Nanobody changes against a tail assembly chaperone

The target is a tail assembly chaperone: MNADKFNRVIEEQLDRSSNVLLKKSTEYATDTDRLHNFKVAAALQGCDAKKALQGMMAKHTVSIYDMCNSNDIFGEEMWNEKITDHINYLLLLQAVVTEEREKMQEDPTATALESAVAYAE

The starting nanobody, numbered sequentially rather than by an antibody scheme: QVQLQESGGGLVQAGDSLRLSCAASGRTSSIETMGWFRQAPGKEREFVAASSLTTKYADSVKGRFTISRNNAKNTVYLQMNSLKPEDTAVYYCVASDWILLYLAYYGEKYDYWGQGTQVTVSS

Backbone model:
């Protein structure tokens, strides 16, 4: 695959992912929290949001592995859907991890504990 | 259906400024990207600028042209400063129902096209 064709394939995927996550953002999430569904799932499971996201992402990971190992031929639309779903869960994971890191920096108790652990070795 | 109407074209001298406007009408709530293409005599249509989540510019117009958008009026503007004879073209307003970021440069990704407005820059 030449460089121009390769670049076009990547550009199409990046715009596809953006249109799923960013287009009509007010229709799919609360106006105040794009991570609402993961926080609700985390609360229901008694875990943090990144563990809840991991659980929701697992089926998309399995779907990609199953498609790659299958002898069946899948159409372009199915590949685009499954690849986009998997990429988008990783993008959402980036958002969850970013928010959790910022919350830990705002909590002096968590910051003090992190420093104590670092010096205990 | 979306209709696009350009205005503000004309004849100017090199170094002058000109502001193009484009008003969208019809089912405009679905529009995510608006922008501008141009076609000089004897040349293919080329990308000028687009406004979506970010702004994009053709290298030939960076620093001289500024795209802006009024979503309440469904209107996009192109402020063209330091105009050159090479900027002489028919300028087309374009719009897409898709957020175009990496694909903003490709004309086939735009669902709606205006009739064009002539810009002529004399020496």
């Amino acid at each position: 695959m030449n460089a121009d064709k390769f670049n076009r394939v990547i550009e199409e995927q990046l715009d596809r992912s953006s249109n799923v996550l960013l287009k009509k953002s007010t229709e799919y999430a609360t106006d105040t929290d794009r991570l609402h569904n993961f926080k609700v799932a985390a609360a229901l499971q008694g875990c943090d949001a990144k563990k809840a996201l991991q659980g929701m992402m697992a089926k998309h990971t399995v779907s990609i592995y199953d498609m790659c190992n299958s002898n069946d031929i899948f159409g372009e639309e199915m590949w685009n859907e499954k690849i986009t779903d998997h990429i988008n869960y990783l993008l959402l994971l980036q958002a969850v991890v970013t928010e959790e890191r910022e919350k830990m920096q705002e909590d002096p108790t968590a910051t003090a504990l992190e420093s104590a652990v670092a010096y205990a070795e | 259906q979306v209709q696009l109407q350009e205005s503000g074209g004309g004849l100017v001298q090199a170094g002058d400024s000109l502001r193009l406007s484009c008003a969208a009408s019809g089912r405009t709530s679905s529009i995510e990207t608006m922008g501008w293409f141009r076609q000089a005599p004897g040349k293919e249509r080329e990308f000028v600028a687009a406004s979506s989540l970010t702004t994009k510019y053709a290298d030939s117009v960076k620093g001289r042209f500024t795209i802006s958008r009024n979503n309440a009026k469904n209107t996009v503007y192109l402020q063209m400063n330091s105009l050159k004879p090479e900027d002489t073209a028919v300028y087309y307003c374009v719009a897409s129902d898709w957020i175009l970021l990496y694909l903003a440069y490709y004309g086939e990704k735009y669902d709606y096209w205006g009739q064009g407005t002539q810009v002529t820059v004399s020496s």

All structures here are computed models, and all binding outcomes are predictions drawn from them rather than measurements.

1. What happens when W98Q and L100I are made together in the binder's CDR3 loop? Predicted affinity increases, and this variant becomes the parent sequence. Gln98 rests against target Asn19 as the tryptophan did, position 100 still only grazes target Asp15, and binder Tyr106 loses its hydrogen bond to target Glu11. These contacts do not explain the gain, and neither change can be credited alone.

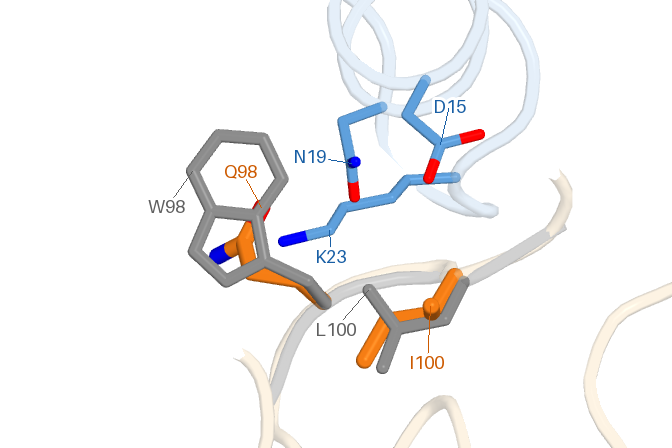
W98Q and L100I, with old side chains in gray, new ones in orange, and target Asp15, Asn19 and Lys23 in blue. In every panel, a dashed line is a polar contact in that particular model; the description keeps to bonds found in a majority of the models.

2. How does the binder fare with Y102R and L103K in CDR3? The pair is predicted to be severely damaging and is dropped. In the parent sequence, Tyr102 and Leu103 together cover Glu11, Glu12, Leu14 and Asp15 on a target helix, and both make backbone hydrogen bonds to Asp15. The variant cannot be placed reliably on the target. Positive charges might seem suited to this acidic patch, but they apparently cannot replace the original fit.

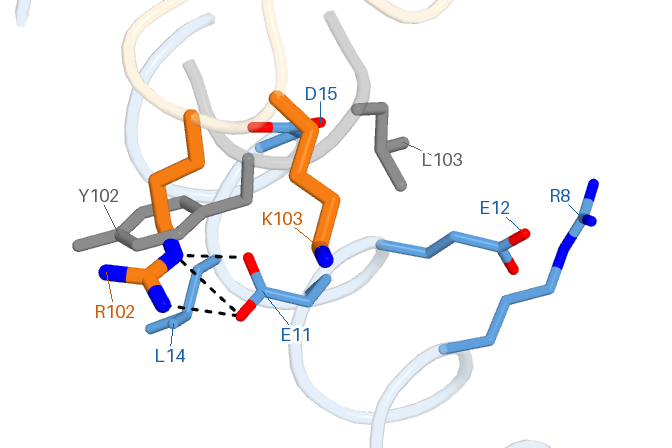
Y102R and L103K beside target Glu11, Glu12, Leu14 and Asp15.

3. What follows from combining Q98I and L101M? Predicted affinity decreases, so the parent sequence stands. Binder Gln98 lay against target Asn19, whereas Ile98 only brushes Asn19 and Lys23. Met101 keeps the backbone hydrogen bond to target Asp15. The looser contact at 98 may contribute, although the two changes are not tested separately.

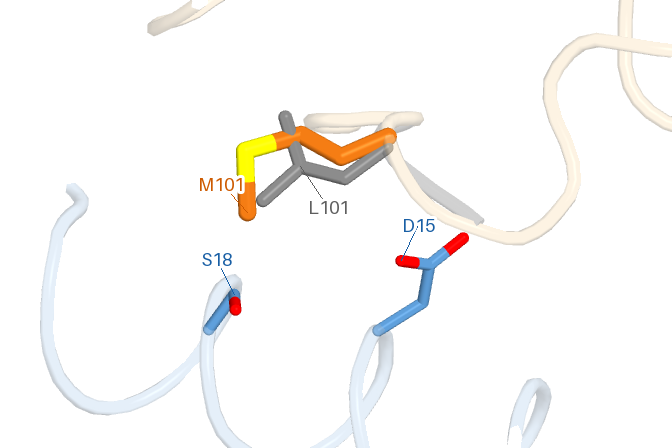
L101M with target Asp15 and Ser18.

4. Does I100V, which shortens a CDR3 side chain by one carbon, make a difference? It is predicted to be tolerated, with no clear gain, and Ile100 stays. Both residues only skim target Asp15, so the missing carbon probably has little contact to lose.

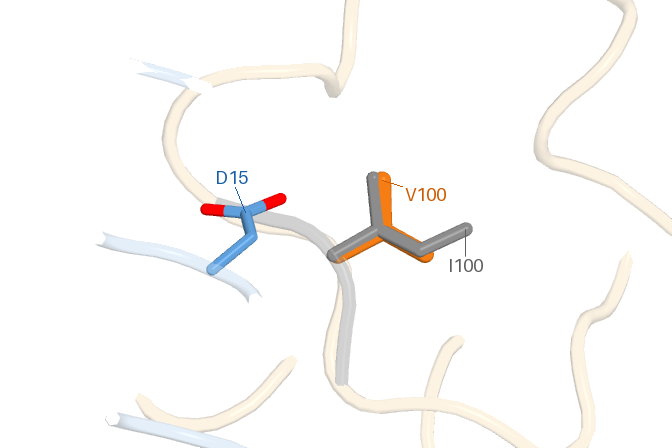
I100V near target Asp15.

5. What does L103Y do? Predicted affinity decreases sharply, and the change is discarded. Binder Leu103 sits against target Glu11, Glu12 and Asp15, but with tyrosine no dependable bound arrangement emerges. The aromatic ring may be too large for a position whose backbone comes close enough to bond with the helix.

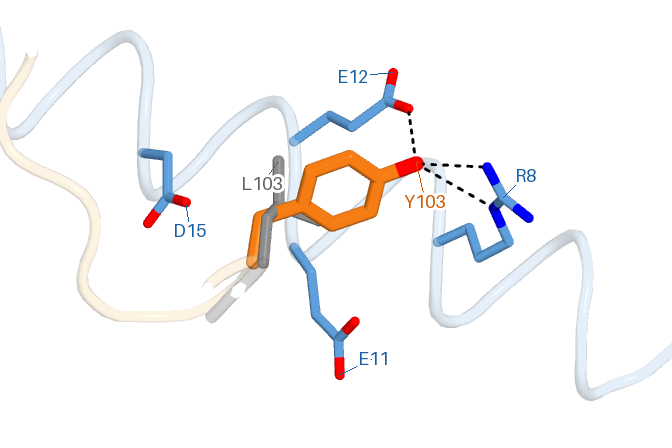
L103Y with target Arg8, Glu11, Glu12 and Asp15.

6. And what does L103T do at the same position? This change is predicted to be advantageous and enters the parent sequence. Thr103 keeps leucine's packing and backbone hydrogen bond while adding a side-chain hydrogen bond to target Asp15. Binder Tyr106 also regains its bond to target Glu11, and binder Lys109 is no longer close to the like charge of target Arg8. A small hydroxyl-bearing residue plausibly suits these carboxylates better than a hydrocarbon does.

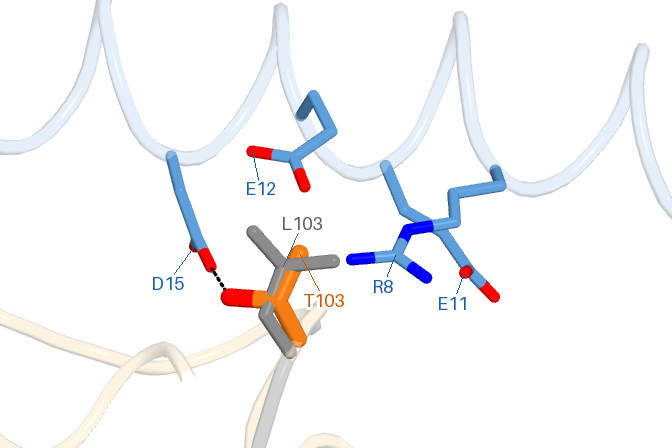
L103T with target Arg8, Glu11, Glu12 and Asp15.

7. How do D97R, I99V, Y102F and E108G act together in CDR3? They are predicted to be highly damaging, and none is kept. In the parent sequence, the Asp97 backbone bonds to target Lys23, and Ile99 lies against target Ser18, Asn19, Leu22 and Lys23. Binder Tyr102 rests on the helix, and Glu108 forms a salt bridge with target Arg8. The variant yields no trustworthy complex, so the loss cannot be traced to any one contact.

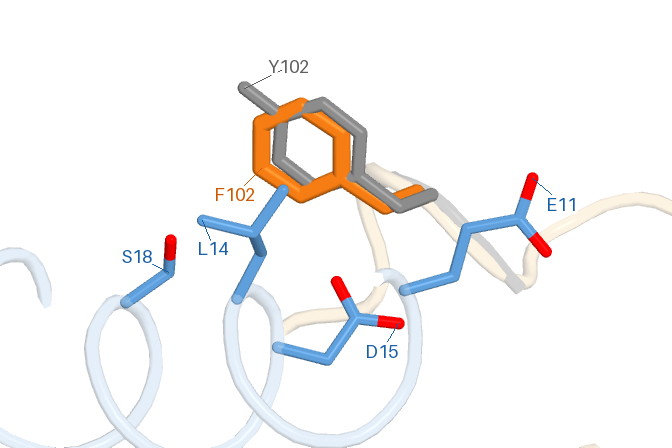
Y102F beside target Glu11, Leu14, Asp15 and Ser18.

8. What is the effect of I99V alone? Predicted affinity decreases, and Ile99 is retained. Valine keeps the backbone hydrogen bond to target Asn19 and still touches Asn19 and Lys23, but no longer reaches Ser18 or Leu22. New hydrogen bonds, from binder Gln98 to target Asn19 and binder Tyr105 to target Glu11, apparently fail to repay the lost packing.

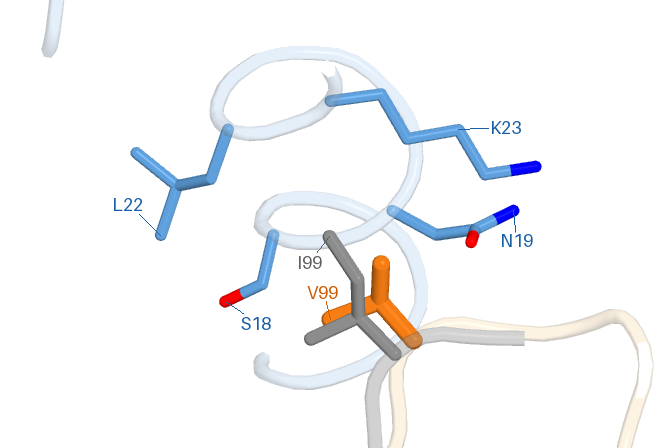
I99V among target Ser18, Asn19, Leu22 and Lys23.

9. Where does L101Q leave the binder? Its predicted affinity increases, and Gln101 is carried forward. Either residue bonds to target Asp15 through the backbone, while binder Thr103 now loses its packing against Asp15 but keeps its hydrogen bonds. The contacts offer no clear explanation, though an amide may be more comfortable than leucine in these polar surroundings.

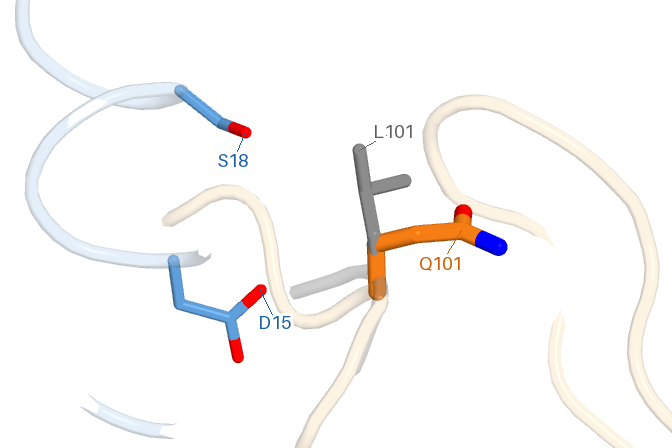
L101Q with target Asp15 and Ser18.

10. What comes of E108W, farther along CDR3? The change is predicted to be damaging and is not adopted. Binder Glu108 pairs with the positive charge of target Arg8, whereas tryptophan makes only glancing contact with target Arg8 and Glu12. The likely cost is a salt bridge given up for a ring that finds little to lie against.

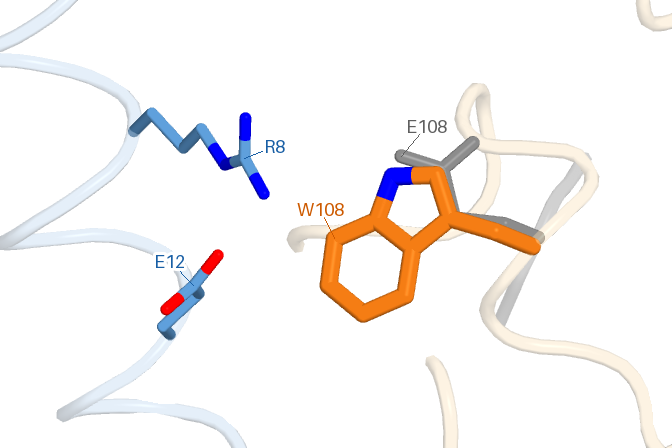
E108W near target Arg8 and Glu12.

11. How does a variant carrying I100R, Y105R, G107P and D111E compare? The set is predicted to be advantageous, and all four changes join the parent sequence. Binder Tyr105 had no lasting target contact, but Arg105 forms a salt bridge with target Glu11. Position 100 still only grazes target Asp15, and positions 107 and 111 make no consistent contact before or after. The gain comes although binder Lys109 again lies near target Arg8. The new salt bridge is a plausible contributor, but no variant isolates it.

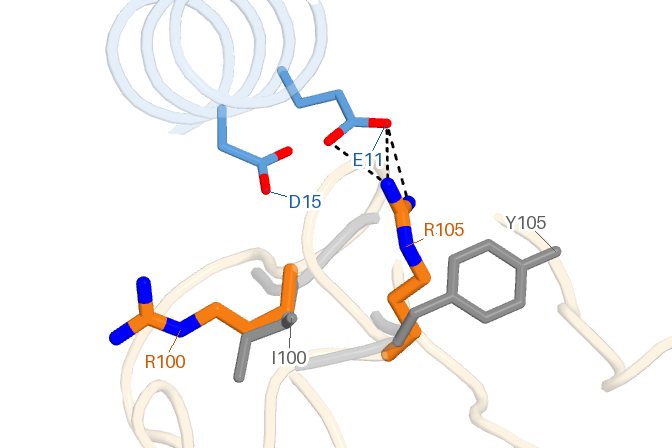
Y105R and I100R with target Glu11 and Asp15.

12. What about L53I, in the binder's CDR2 loop? Predicted affinity is essentially unchanged, so Leu53 remains. Both isomers lean on target Leu22, suggesting that this hydrophobic contact is insensitive to where the side chain branches.

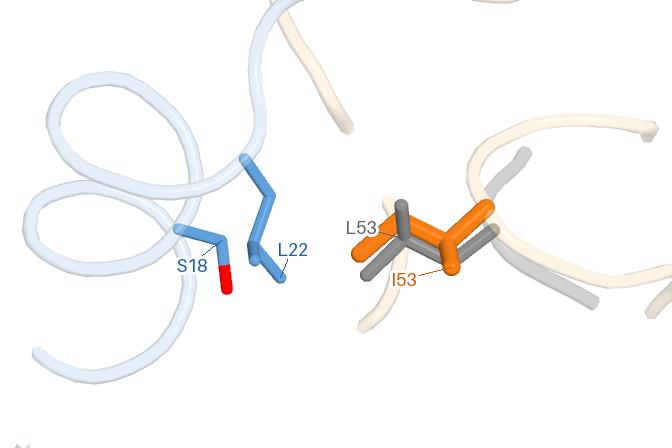
L53I beside target Ser18 and Leu22.

13. How does the binder respond to D97A? The change is predicted to be tolerated but brings no clear benefit, and the parent sequence keeps Asp97. The hydrogen bond to target Lys23 comes from the binder's backbone, and alanine makes it too. That probably explains why the carboxylate can be removed at little cost.

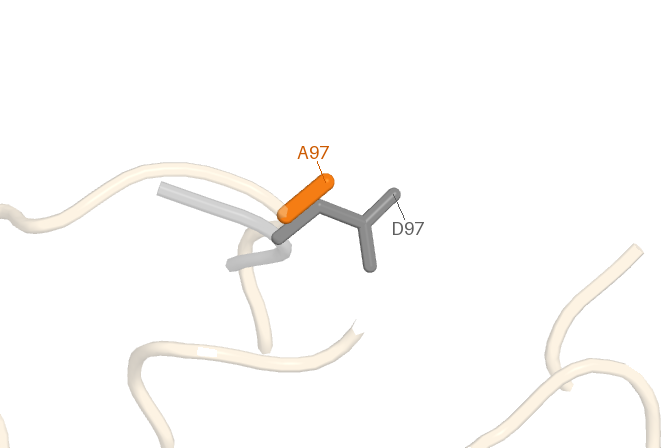
D97A, with no target residue near enough to be drawn.

14. What results from I99T? Predicted affinity decreases steeply, and the variant is set aside. Thr99 keeps its packing and backbone bond with target Asn19 and adds a side-chain bond there, but loses contact with Ser18, Leu22 and Lys23. The backbone bond from binder Asp97 to target Lys23 also disappears. Binder Glu32, Ser52 and Gln98 gain hydrogen bonds to target Ser25, Lys24 and Asn19, respectively, yet these seem a poor substitute for isoleucine's broad nonpolar contact.

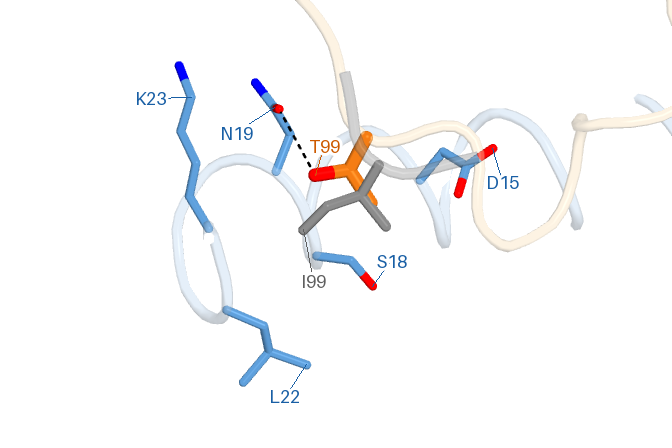
I99T among target Ser18, Asn19, Leu22 and Lys23.

15. How does T103Y affect the current parent sequence? It is predicted to be strongly damaging, so Thr103 stays. Threonine touches target Glu11 and Glu12 and bonds to Asp15 through both backbone and side chain, while the tyrosine variant again has no reliable placement. Since both residues carry a hydroxyl, size and hydroxyl position probably matter more than simply having one.

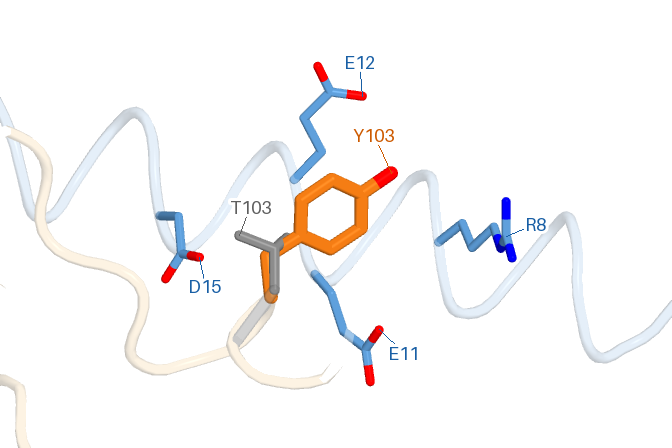
T103Y with target Arg8, Glu11, Glu12 and Asp15.

16. Does K109R, an exchange of positive residues in CDR3, alter the outcome? Predicted affinity stays about level, and Lys109 is kept. Arginine preserves both the salt bridge to target Glu12 and the proximity to positively charged target Arg8. Packing against Glu12 is lost, while binder Glu32 gains a hydrogen bond to the backbone of target Lys24. The unchanged charge pattern may account for the similar result.

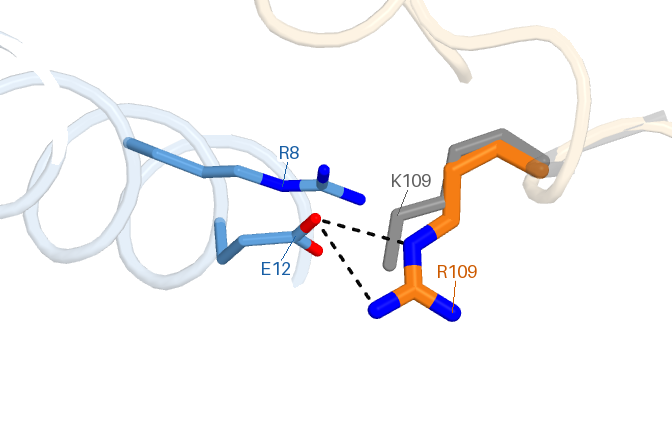
K109R near target Arg8 and Glu12.

17. What happens with I99R? The change is predicted to be damaging and is not carried forward. Arg99 keeps the backbone bond to target Asn19, touches Asn19 and Leu22, and bonds to the backbones of Ser18 and Leu22, but gives up packing against Ser18 and Lys23. Although binder Thr103 regains packing against target Asp15, binder Glu32 and Asp97 lose their contacts with target Lys23, and binder Leu53 parts from target Leu22. The long, charged side chain seems to unsettle this whole region.

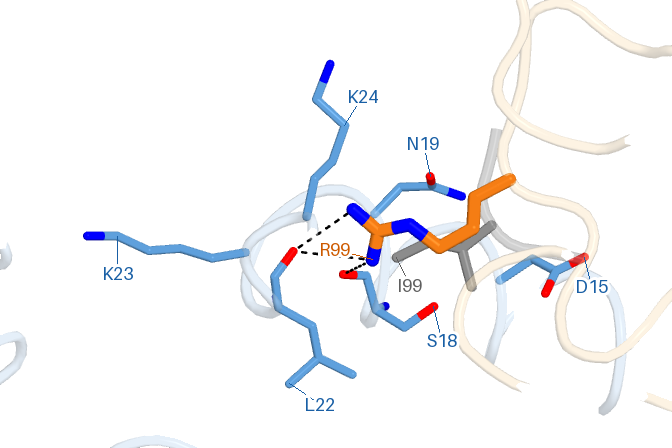
I99R among target Ser18, Asn19, Leu22 and Lys23.

The best design overall comes from variant 11 and carries W98Q, I100R (originally Leu100), L101Q, L103T, Y105R, G107P and D111E. Its predicted affinity is far higher than that of the starting nanobody, and its interface is modeled with moderate confidence.

Its sequence is: QVQLQESGGGLVQAGDSLRLSCAASGRTSSIETMGWFRQAPGKEREFVAASSLTTKYADSVKGRFTISRNNAKNTVYLQMNSLKPEDTAVYYCVASDQIRQYTARYPEKYEYWGQGTQVTVSS

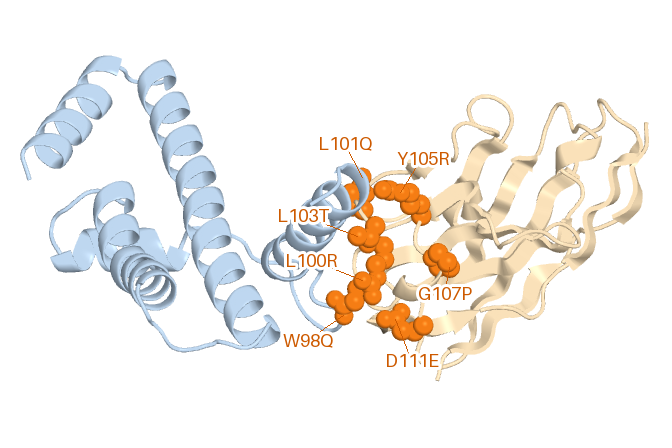
The whole final complex, with the target in pale blue, the binder in pale orange, and side chains that differ from the start as orange spheres.

The predictions favor a CDR3 that lies along the target helix, with backbone hydrogen bonds from binder positions 101 to 103 to target Asp15, from 99 to Asn19, and from 97 to Lys23 in the adjoining loop. Binder position 99 does best with isoleucine, which spans target Ser18, Asn19, Leu22 and Lys23. Position 103 prefers a small hydrogen-bonding threonine, and 101 prefers glutamine to leucine. Binder Tyr102 also covers the helix, though it is never changed alone.

Around this core, the models favor complementary charges: binder Glu108 opposite target Arg8, lysine or arginine at 109 opposite Glu12, and possibly Arg105 opposite Glu11. There is some freedom at binder positions 53, 97 and 100. The predictions argue against valine, threonine or arginine at 99, even when new hydrogen bonds appear, and against tyrosine at 103, paired positive residues at 102 and 103, and trading the salt bridge at 108 for a tryptophan.